The target was the BAG domain of BAG family molecular chaperone regulator 6 from Arabidopsis thaliana. Its site was a largely helical surface that mixed nonpolar side chains with acidic and basic ones, and the binder was an antibody Fv.

Target sequence: EIATVREQMGDVKKRIEALEASTDQHIEEKEIVVNGELVMNLLLKLDAVEGLHPSIREFRKALATELSSIQDKLDSLK

Starting binder: VH: EVQLVESGAEVKKPGSSVKVSCKASGGTFRLYVISWVRQAPGQGLEWMGRIYVIGGTARYAQKFQGRVTITADESTSTAYMELSSLRSEDTAVYYCARSRLHGDNYLADYWGQGTTVTVSS VL: QSALTQPASVSGSLGQSVTISCTGTSSDVGDDIEASWYQQHPGKAPNLMIYDTNRASGVSNRFSGSKSGNTASLTISGLQAEDEADYYCSSWLNYSNYVFGGGTKLTVL

In silico complex, binder last:
């Protein structure tokens, strides 16, 4: 379960990095929203797990940081 | 710009319930975390609970567990807080706020204007 | 009584600096407190100033946050009349509860 979340986090992180590196005007709000939904759903899965080991805590911090970045992007588009 | 607009002031009798609304605009509501914070006259801020909109799952401060219900309606971009079994000490201004996650913390970067709820006979 | 302790009031003269403290217990916040700071003028909603040790967007560099162990501090330099307000710290305690400190009234003399 944690391994699956870690893999999904890696995929989302790569998608966000590609969007941030792009100078193409075709980046769409919808793709940013989809990435935000994926990160939020991962956070919900982690919050359903009882007890927070240090590695899970660090992973949750990384997800929170990515969500914060996504929200900054969405706020700037509006 | 992200904005949160709350429903109007309410006067309630002891023992009744109040439901305050918080309509969001200017952002992507389903990605919001909405917190509710109250402030009694002359007193400090008191966190009541929060909801992750996308999951519809709320968490409440222990003090309010059993009396408060927080919900969200994505179709109207509106969050709600309902407080039951009202008493005079529930007289306060009730704020909604958009919370963001940062590290191990929540921070509230946009606030509603506040809803005054007065509980009196 | 909040799990985060702030002084009830502080004062400073125009142009001076003041520091407001916010202290939790090690059991509640560990040895690396992560706090946010809010300014509230009378009759207004709170306004985010600092999250952890970072300044929120649009906030003057006269406001700074710092921390040591289970204590966070808000420092306001170059005090101006409009800085007179209530200041609240907040933190996520023990992964269970989000709390505000009791608040600090800043008076600018």
């Amino acid at each position: 379960e944690i391994a699956t979340v870690r893999e999904q986090m890696g995929d989302v992180k790569k998608r966000i990095e590609a969007l941030e590196a792009s100078t193409d005007q075709h980046i769409e709000e919808k793709e940013i929203v989809v990435n935000g939904e994926l990160v939020m759903n991962l956070l919900l899965k982690l919050d359903a797990v009882e007890g927070l080991h240090p590695s899970i805590r660090e992973f949750r911090k990384a997800l929170a940081t990515e969500l914060s970045s996504i929200q900054d992007k969405l706020d700037s588009l509006k | 710009e992200v904005q949160l607009v709350e429903s109007g002031a309410e006067v309630k009798k002891p023992g009744s319930s109040v439901k305050v609304s918080c309509k969001a605009s200017g952002g992507t509501f389903r990605l919001y975390v909405i917190s509710w914070v109250r402030q009694a006259p002359g007193q400090g801020l008191e966190w009541m609970g929060r909801i992750y909109v996308i999951g519809g799952t709320a968490r409440y401060a222990q003090k309010f567990q059993g009396r408060v219900t927080i919900t969200a309606d994505e179709s109207t971009s509106t969050a709600y807080m309902e407080l039951s079994s009202l008493r005079s000490e529930d007289t306060a201004v009730y704020y909604c706020a958009r919370s963001r996650l940062h590290g191990d913390n929540y921070l509230a970067d946009y606030w509603g204007q506040g809803t005054t709820v007065t509980v009196s006979s | 009584q909040s799990a985060l302790t702030q002084p009830a009031s502080v004062s400073g003269s125009l142009g001076q600096s003041v520091t407001i403290s916010c202290t939790g217990t090690s059991s509640d916040v560990g040895d690396d407190i992560e706090a946010s700071w809010y300014q509230q003028h009378p009759g207004k909603a709170p306004n985010l100033m600092i999250y952890d040790t970072n300044r929120a967007s649009g906030v003057s560099n006269r406001f700074s946050g710092s921390k040591s162990g289970n204590t966070a501090s808000l420092t306001i330099s170059g005090l101006q009349a409009e800085d007179e307000a209530d200041y609240y710290c907040s933190s996520w305690l023990n992964y269970s509860n989000y709390v505000f400190g009791g608040g600090t009234k800043l008076t600018v003399l």

All structures and binding outcomes described here were computed, not measured. Numbering is sequential along each chain; binder residues are marked HC (heavy chain) or LC (light chain), and unmarked residues belong to the target.

At the start, HC Arg30, HC Arg98 and HC Arg100 formed salt bridges with Glu37, Asp75 and Asp72, respectively, while HC Asp104 paired with Arg57 and Lys61. HC Leu31 rested on Gly36 and Glu37, HC Tyr52 on Met40 and Leu44, and HC Leu101 on Ala64. Each variant was built from and compared with the best design so far, called the reference.

HC p.Gly27Glu + p.Asp104Glu was expected to leave affinity essentially intact. HC Glu27, in the first heavy-chain loop, paired with Lys78 but approached the like-charged Glu29. HC Glu104, in the third, kept the salt bridge to Arg57 and lost that to Lys61, and the binder shifted on the target.

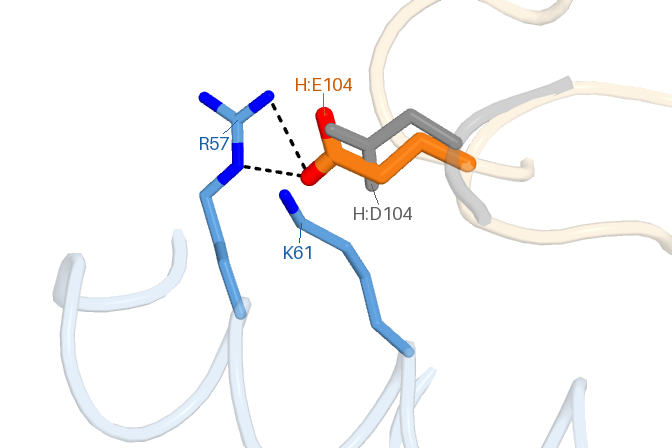
HC p.Asp104Glu beside Arg57 and Lys61, with the old side chain gray, the new one orange and target residues blue. Dashes in these pictures mark polar contacts in a single prediction; only those that persist from model to model count as bonds in the text.

What HC p.Asp104Glu did alone was boost predicted binding, and this variant became the reference. The longer acid still paired with Arg57 and lay against Lys61 without bridging to it, so the contacts did not explain the gain. By inference, HC Glu27 had offset this benefit earlier.

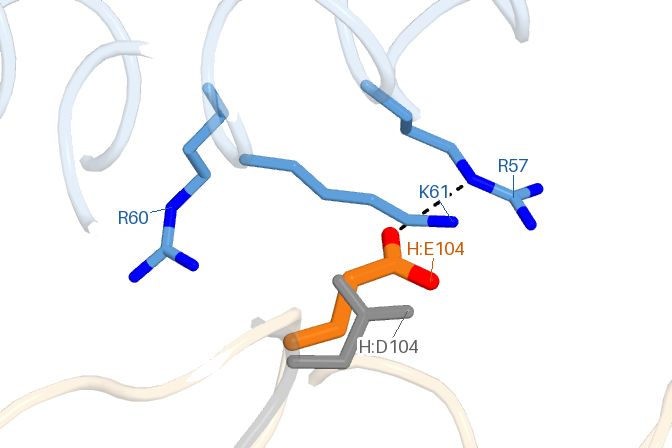
HC p.Asp104Glu with Arg57, Arg60 and Lys61.

With HC p.Gly103Arg + p.Glu104Asp + p.Ala108Pro + LC p.Tyr95Gly, the modelled grip was about the same. HC Arg103 made a backbone hydrogen bond to Arg60, and HC Asp104 bridged Arg57 and Lys61. LC Gly95, lacking a side chain, gave up the tyrosine's hydrogen bond to Arg57, so gains and losses may have cancelled.

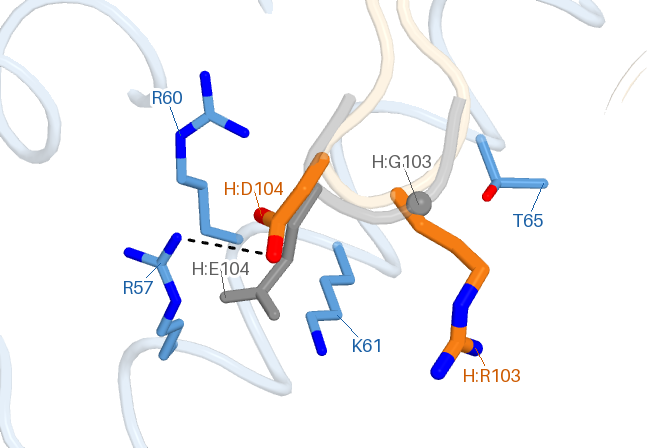
HC p.Gly103Arg + p.Glu104Asp near Arg57, Arg60 and Lys61.

HC p.Arg30His + p.Ile54Leu + p.Gly103Trp + p.Glu104Tyr was expected to preserve affinity. HC His30 held Glu37 by a hydrogen bond instead of a salt bridge. HC Tyr104 lay across Arg57, Arg60 and Lys61, and HC Trp103 against Lys61, suggesting that aromatic contact could partly substitute for charge pairing.

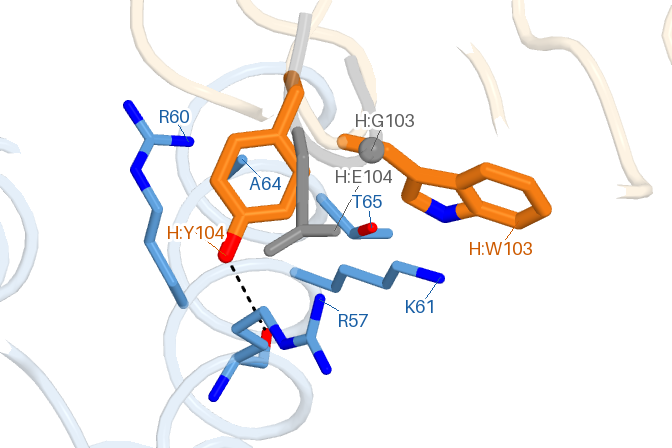
HC p.Gly103Trp + p.Glu104Tyr near Arg57, Arg60 and Lys61.

The effect of HC p.Thr57Ile + p.Ser99Ala + p.Gly103Arg + p.Leu107Tyr was to boost predicted binding, and all four replacements entered the reference. In the second heavy-chain loop, HC Ile57 settled against Leu44, which threonine had only grazed. HC Arg103 sat near the like-charged Lys61, and the other two made no lasting contact. The nonpolar pairing was a plausible contributor, but was not tested alone.

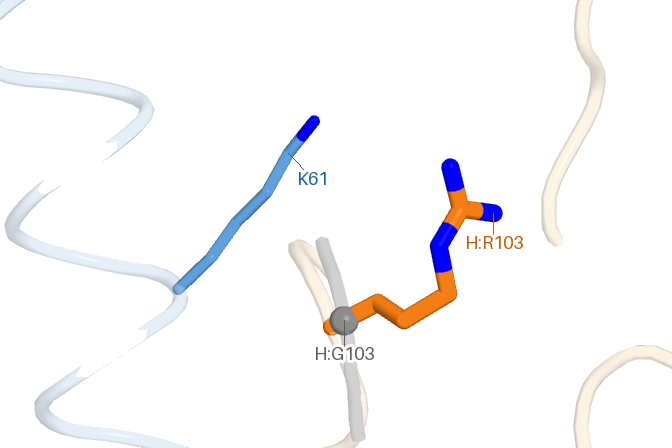
HC p.Gly103Arg beside Lys61.

With LC p.Trp92Asp, the binder was predicted to grip about as well. The tryptophan, in the third light-chain loop, had leaned on Asp47 and Arg60, whereas aspartate held neither, and HC Tyr52 lost its hydrogen bond to Asp47. The large ring therefore appeared dispensable.

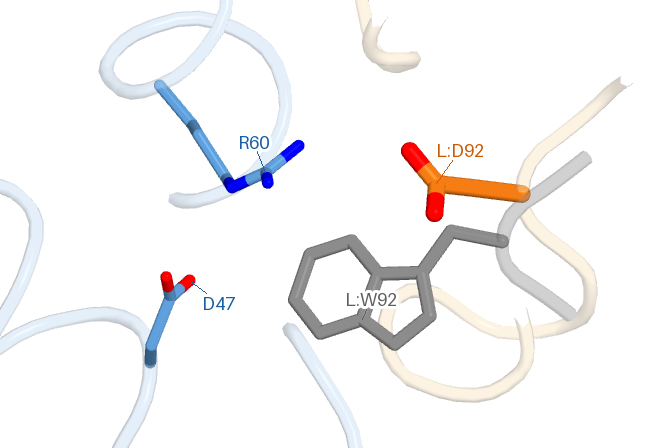
LC p.Trp92Asp with Asp47 and Arg60.

HC p.Arg100Tyr + p.Glu104Asp + LC p.Trp92Glu + p.Asn97Val was expected to leave affinity much as it was. HC Tyr100 rested on Ser68, surrendering the arginine's hydrogen bonds there and its salt bridge to Asp72. HC Asp104 paired with Arg60 and Lys61, and renewed contact between HC Tyr52 and Met40 may have helped compensate.

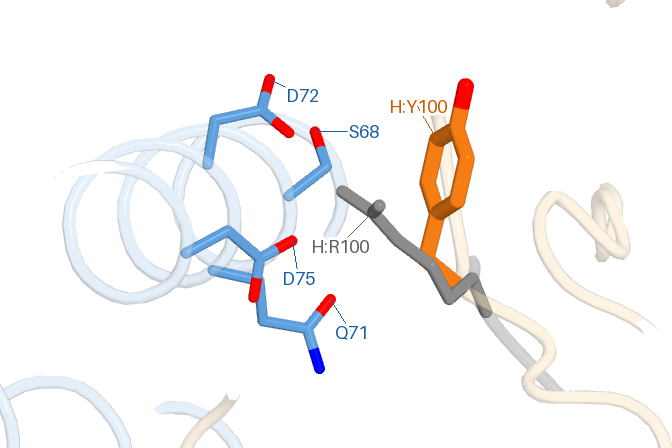
HC p.Arg100Tyr among Ser68, Gln71, Asp72 and Asp75.

What HC p.Gly27Glu + p.Leu101Tyr + p.Arg103Asp + LC p.Trp92Tyr did was reduce predicted binding sharply, despite a new salt bridge from HC Asp103 to Lys61. HC Glu27 again approached Glu29, now without pairing with Lys78, and HC Tyr101 put a larger, more polar group against Leu43 and Ala64. Either repulsion or poor fit could have contributed.

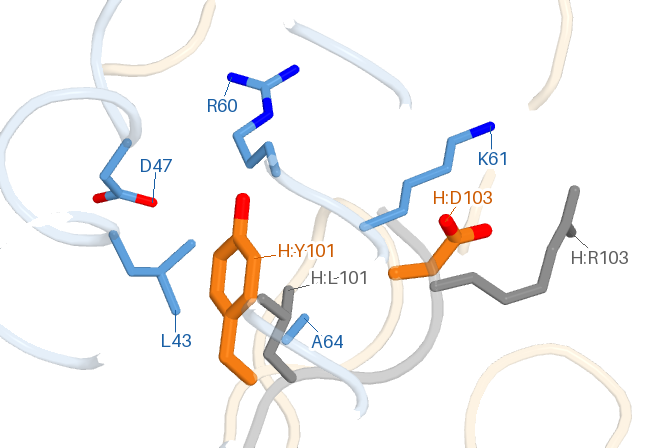
HC p.Leu101Tyr + p.Arg103Asp near Leu43, Lys61 and Ala64.

With HC p.Arg50His + LC p.Trp92Ser, the modelled grip was worse. LC Ser92 lost the contacts with Asp47 and Arg60, but aspartate had done so without penalty. Suspicion thus fell on the replacement of HC Arg50, perhaps acting indirectly, since neither it nor histidine held the target steadily in this comparison.

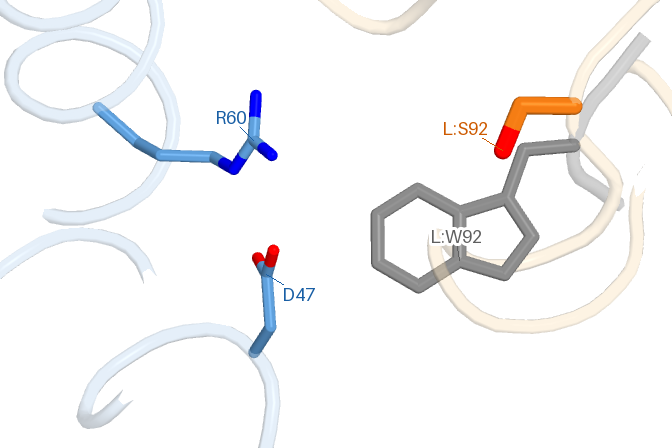
LC p.Trp92Ser with Asp47 and Arg60.

HC p.Thr28Val + p.Tyr32Phe was expected to leave affinity intact. HC Val28 fitted against Val33 and Leu74 more closely than threonine had, and HC Phe32 brushed Gln71. The added nonpolar contact came with losses elsewhere, including that between HC Ile54 and Met40.

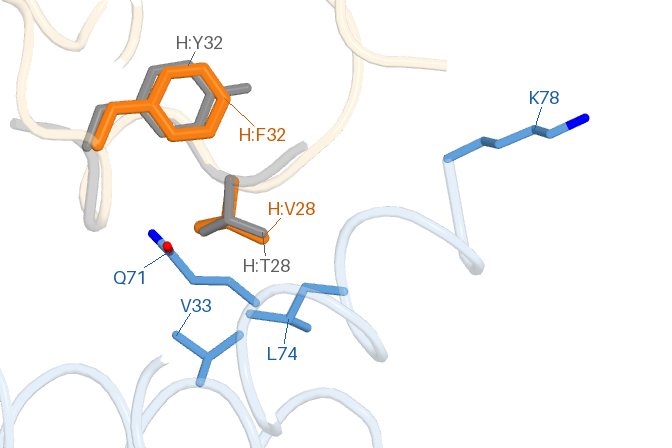
HC p.Thr28Val + p.Tyr32Phe near Val33, Gln71 and Leu74.

The effect of HC p.Leu31Tyr + p.Val53Pro + p.Arg100Tyr + p.Leu101Phe was to reduce predicted binding greatly. The complex could not be modelled reliably, leaving the new contacts unknown. The two leucines had lain against the small Gly36 and Ala64, where aromatic rings may not have fitted, and proline could have distorted the second loop.

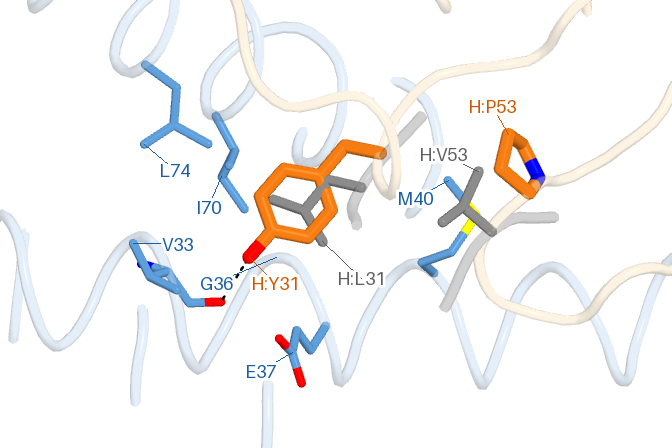
HC p.Leu31Tyr + p.Val53Pro with Gly36, Glu37 and Met40.

With HC p.Thr28Tyr + p.Tyr52Ser + p.Ile57Tyr + p.Tyr106Asp, the computed grip changed little. HC Tyr28 spread over Val33, Leu74 and Lys78 and hydrogen-bonded to Glu37. This possibly balanced the loss of the hydrogen bonds that HC Tyr52 and HC Tyr106 had made to Asp47.

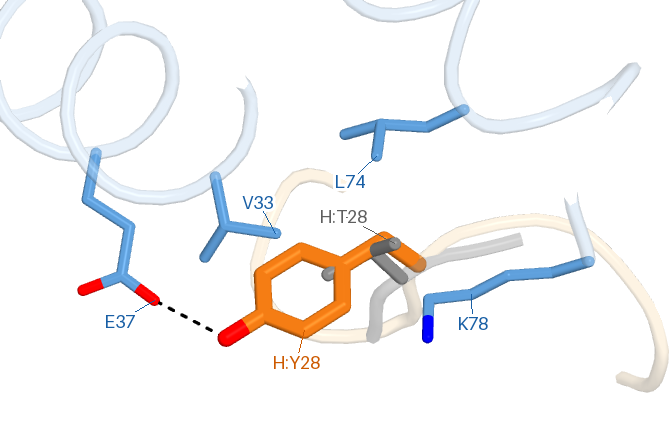
HC p.Thr28Tyr among Val33, Glu37, Leu74 and Lys78.

HC p.Arg103Ile + p.Glu104Arg + LC p.Trp92Tyr + p.Tyr95Trp was expected to lower affinity. HC Glu104 had bridged both Arg57 and Lys61 in this reference, whereas arginine brought a like charge up to Arg57. Charge reversal was a likely cause, although LC Trp95 also lost the tyrosine's hydrogen bond to Arg57 and lay against Asp47 and Glu50 instead.

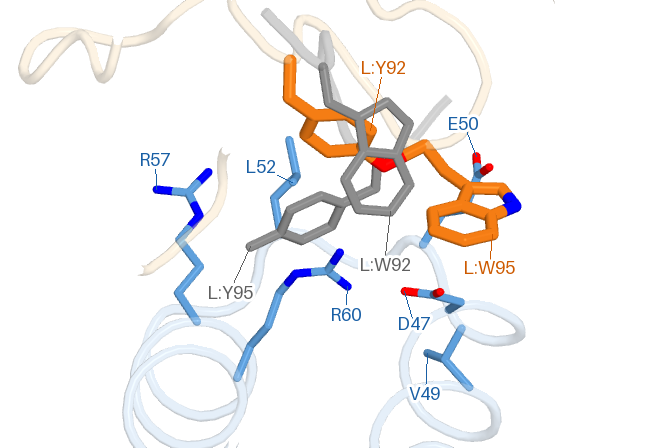
LC p.Trp92Tyr + p.Tyr95Trp near Asp47, Glu50, Arg57 and Arg60.

What HC p.Thr28Val + LC p.Leu93Ile did was leave predicted binding as it was. HC Val28 again met Val33 and Leu74, while LC Ile93, like the leucine, had no stable target partner. Closer contact with this nonpolar patch seemed to add little.

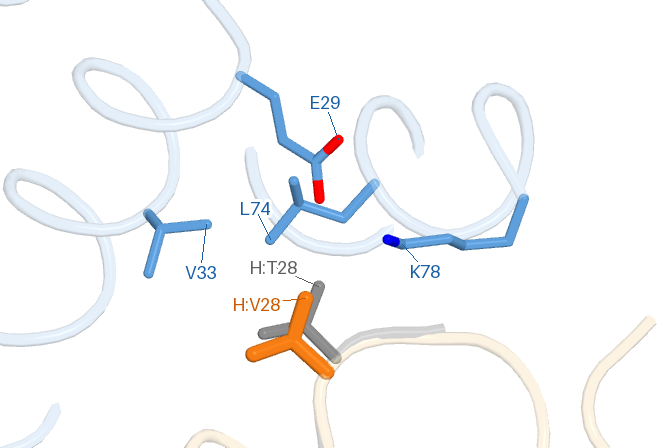
HC p.Thr28Val beside Val33 and Leu74.

With HC p.Tyr32Phe + p.Ala108Pro, the binder was predicted to grip slightly better, and the pair joined the reference. HC Phe32 only skimmed Gln71, HC Pro108 made no lasting contact, and HC Tyr52 regained Met40. A subtle change in loop shape was conceivable, but each replacement had appeared in a neutral variant and neither could be credited alone.

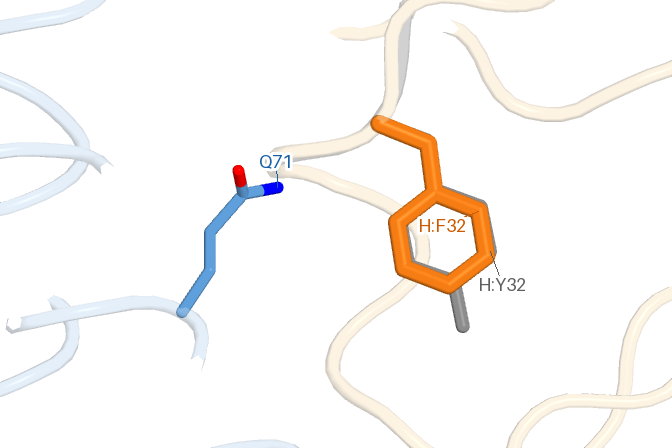
HC p.Tyr32Phe beside Gln71.

HC p.Ile57Met + p.Arg59Tyr was expected to preserve affinity. Methionine covered Leu44 as isoleucine had, and tyrosine took over the arginine's hydrogen bond to the Asp47 backbone. Both roles were retained, which probably explained the tolerance.

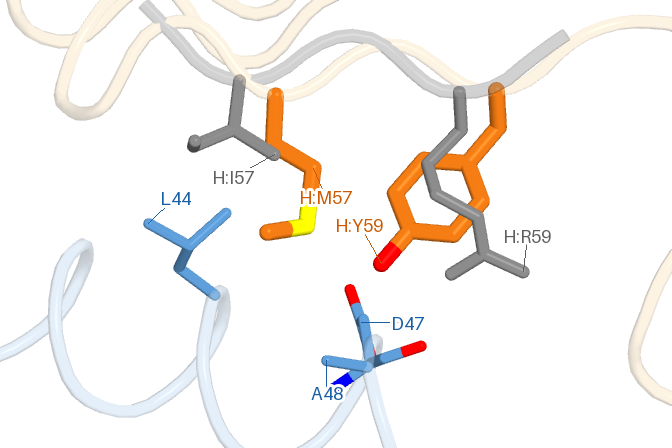
HC p.Ile57Met + p.Arg59Tyr near Leu44, Asp47 and Ala48.

The effect of LC p.Tyr95Ile was to leave predicted binding about level. In this reference the tyrosine only grazed Asp47 and Arg60, so there was apparently little to lose. Isoleucine settled against Asp47, and LC Asp31 gained a salt bridge to Lys61, without net benefit.

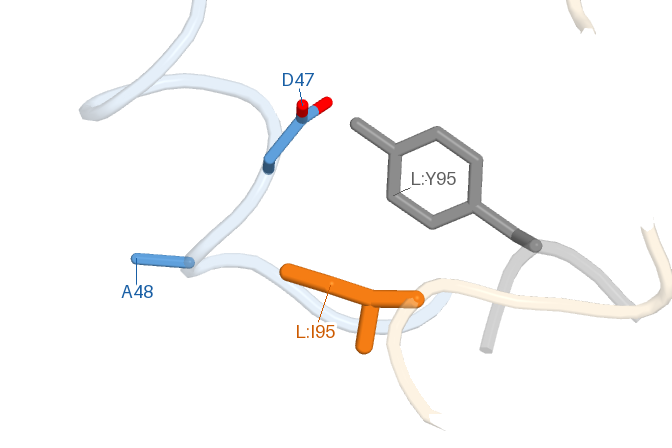
LC p.Tyr95Ile near Asp47 and Ala48, with the old binder superimposed on the new pose.

With HC p.Thr28Phe + p.Arg100Leu + p.Arg103Val + p.Tyr106Phe, the modelled grip was far worse. HC Leu100 could not keep the arginine's bonds to Ser68 and Asp72, and HC Phe106 lacked the hydroxyl that had bound Asp47. New contacts from HC Phe28 to Leu74 and from HC Val103 to Lys61 apparently could not repay these polar losses.

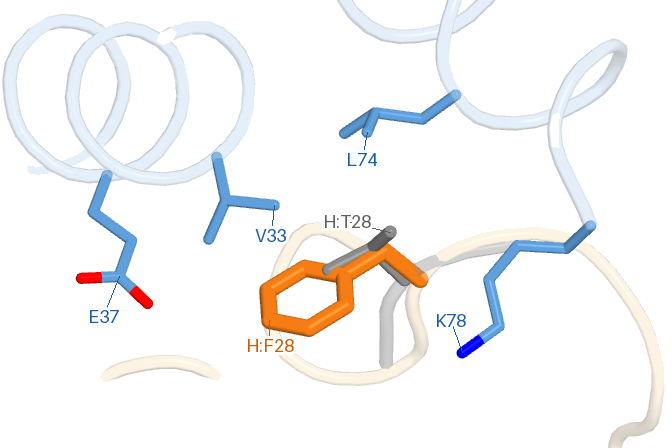
HC p.Thr28Phe among Val33, Glu37, Leu74 and Lys78.

HC p.Thr28Ile was expected to leave affinity intact. Isoleucine kept the contact with Val33 and reached Leu74, while HC Arg30 ceased to lie against Glu37. Tested alone, extra nonpolar bulk here offered no evident advantage.

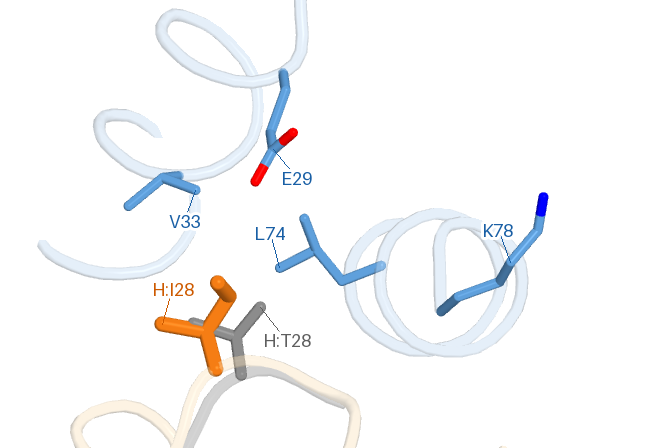
HC p.Thr28Ile beside Val33 and Leu74.

The best design overall carried HC p.Tyr32Phe + p.Thr57Ile + p.Ser99Ala + p.Gly103Arg + p.Asp104Glu + p.Leu107Tyr + p.Ala108Pro and an unchanged light chain. It was predicted to bind far better than the starting binder, with moderate confidence in its modelled interface.

Final binder: VH: EVQLVESGAEVKKPGSSVKVSCKASGGTFRLFVISWVRQAPGQGLEWMGRIYVIGGIARYAQKFQGRVTITADESTSTAYMELSSLRSEDTAVYYCARARLHRENYYPDYWGQGTTVTVSS VL: QSALTQPASVSGSLGQSVTISCTGTSSDVGDDIEASWYQQHPGKAPNLMIYDTNRASGVSNRFSGSKSGNTASLTISGLQAEDEADYYCSSWLNYSNYVFGGGTKLTVL

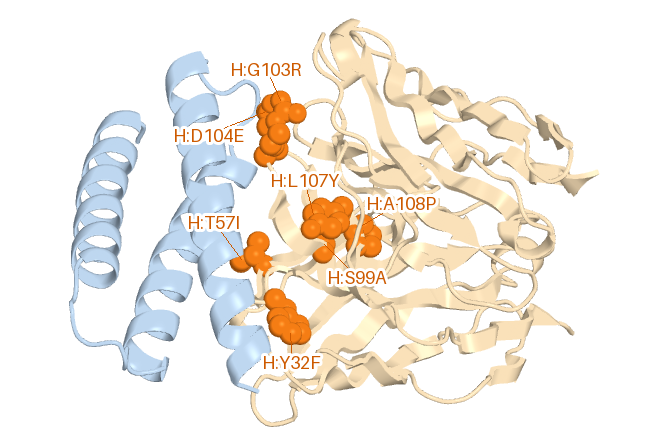
The whole final complex, with the target pale blue, the binder pale orange and side chains that differ from the start as orange spheres.

The predictions favored a heavy-chain interface with complementary charges around a nonpolar centre. HC Arg30, HC Arg98 and HC Arg100 met Glu37, Asp75 and Asp72, while HC Glu104, the only replacement shown to help alone, faced Arg57 and Lys61. Aliphatic side chains suited HC Leu31 against Gly36, HC Ile57 against Leu44, and HC Leu101 against Leu43 and Ala64. HC Tyr52 covered Met40 and Leu44 and, with HC Tyr106, offered a hydroxyl to Asp47.

HC position 28 and LC positions 92 and 95 tolerated single replacements without gain. The predictions disfavored variants with arginine at HC 104, aromatic rings at HC 31 or HC 101, or the joint loss of polar groups at HC 100 and HC 106, and they argued against glutamate at HC 27. Those cautions came from combined replacements, so blame for any one residue remained an inference.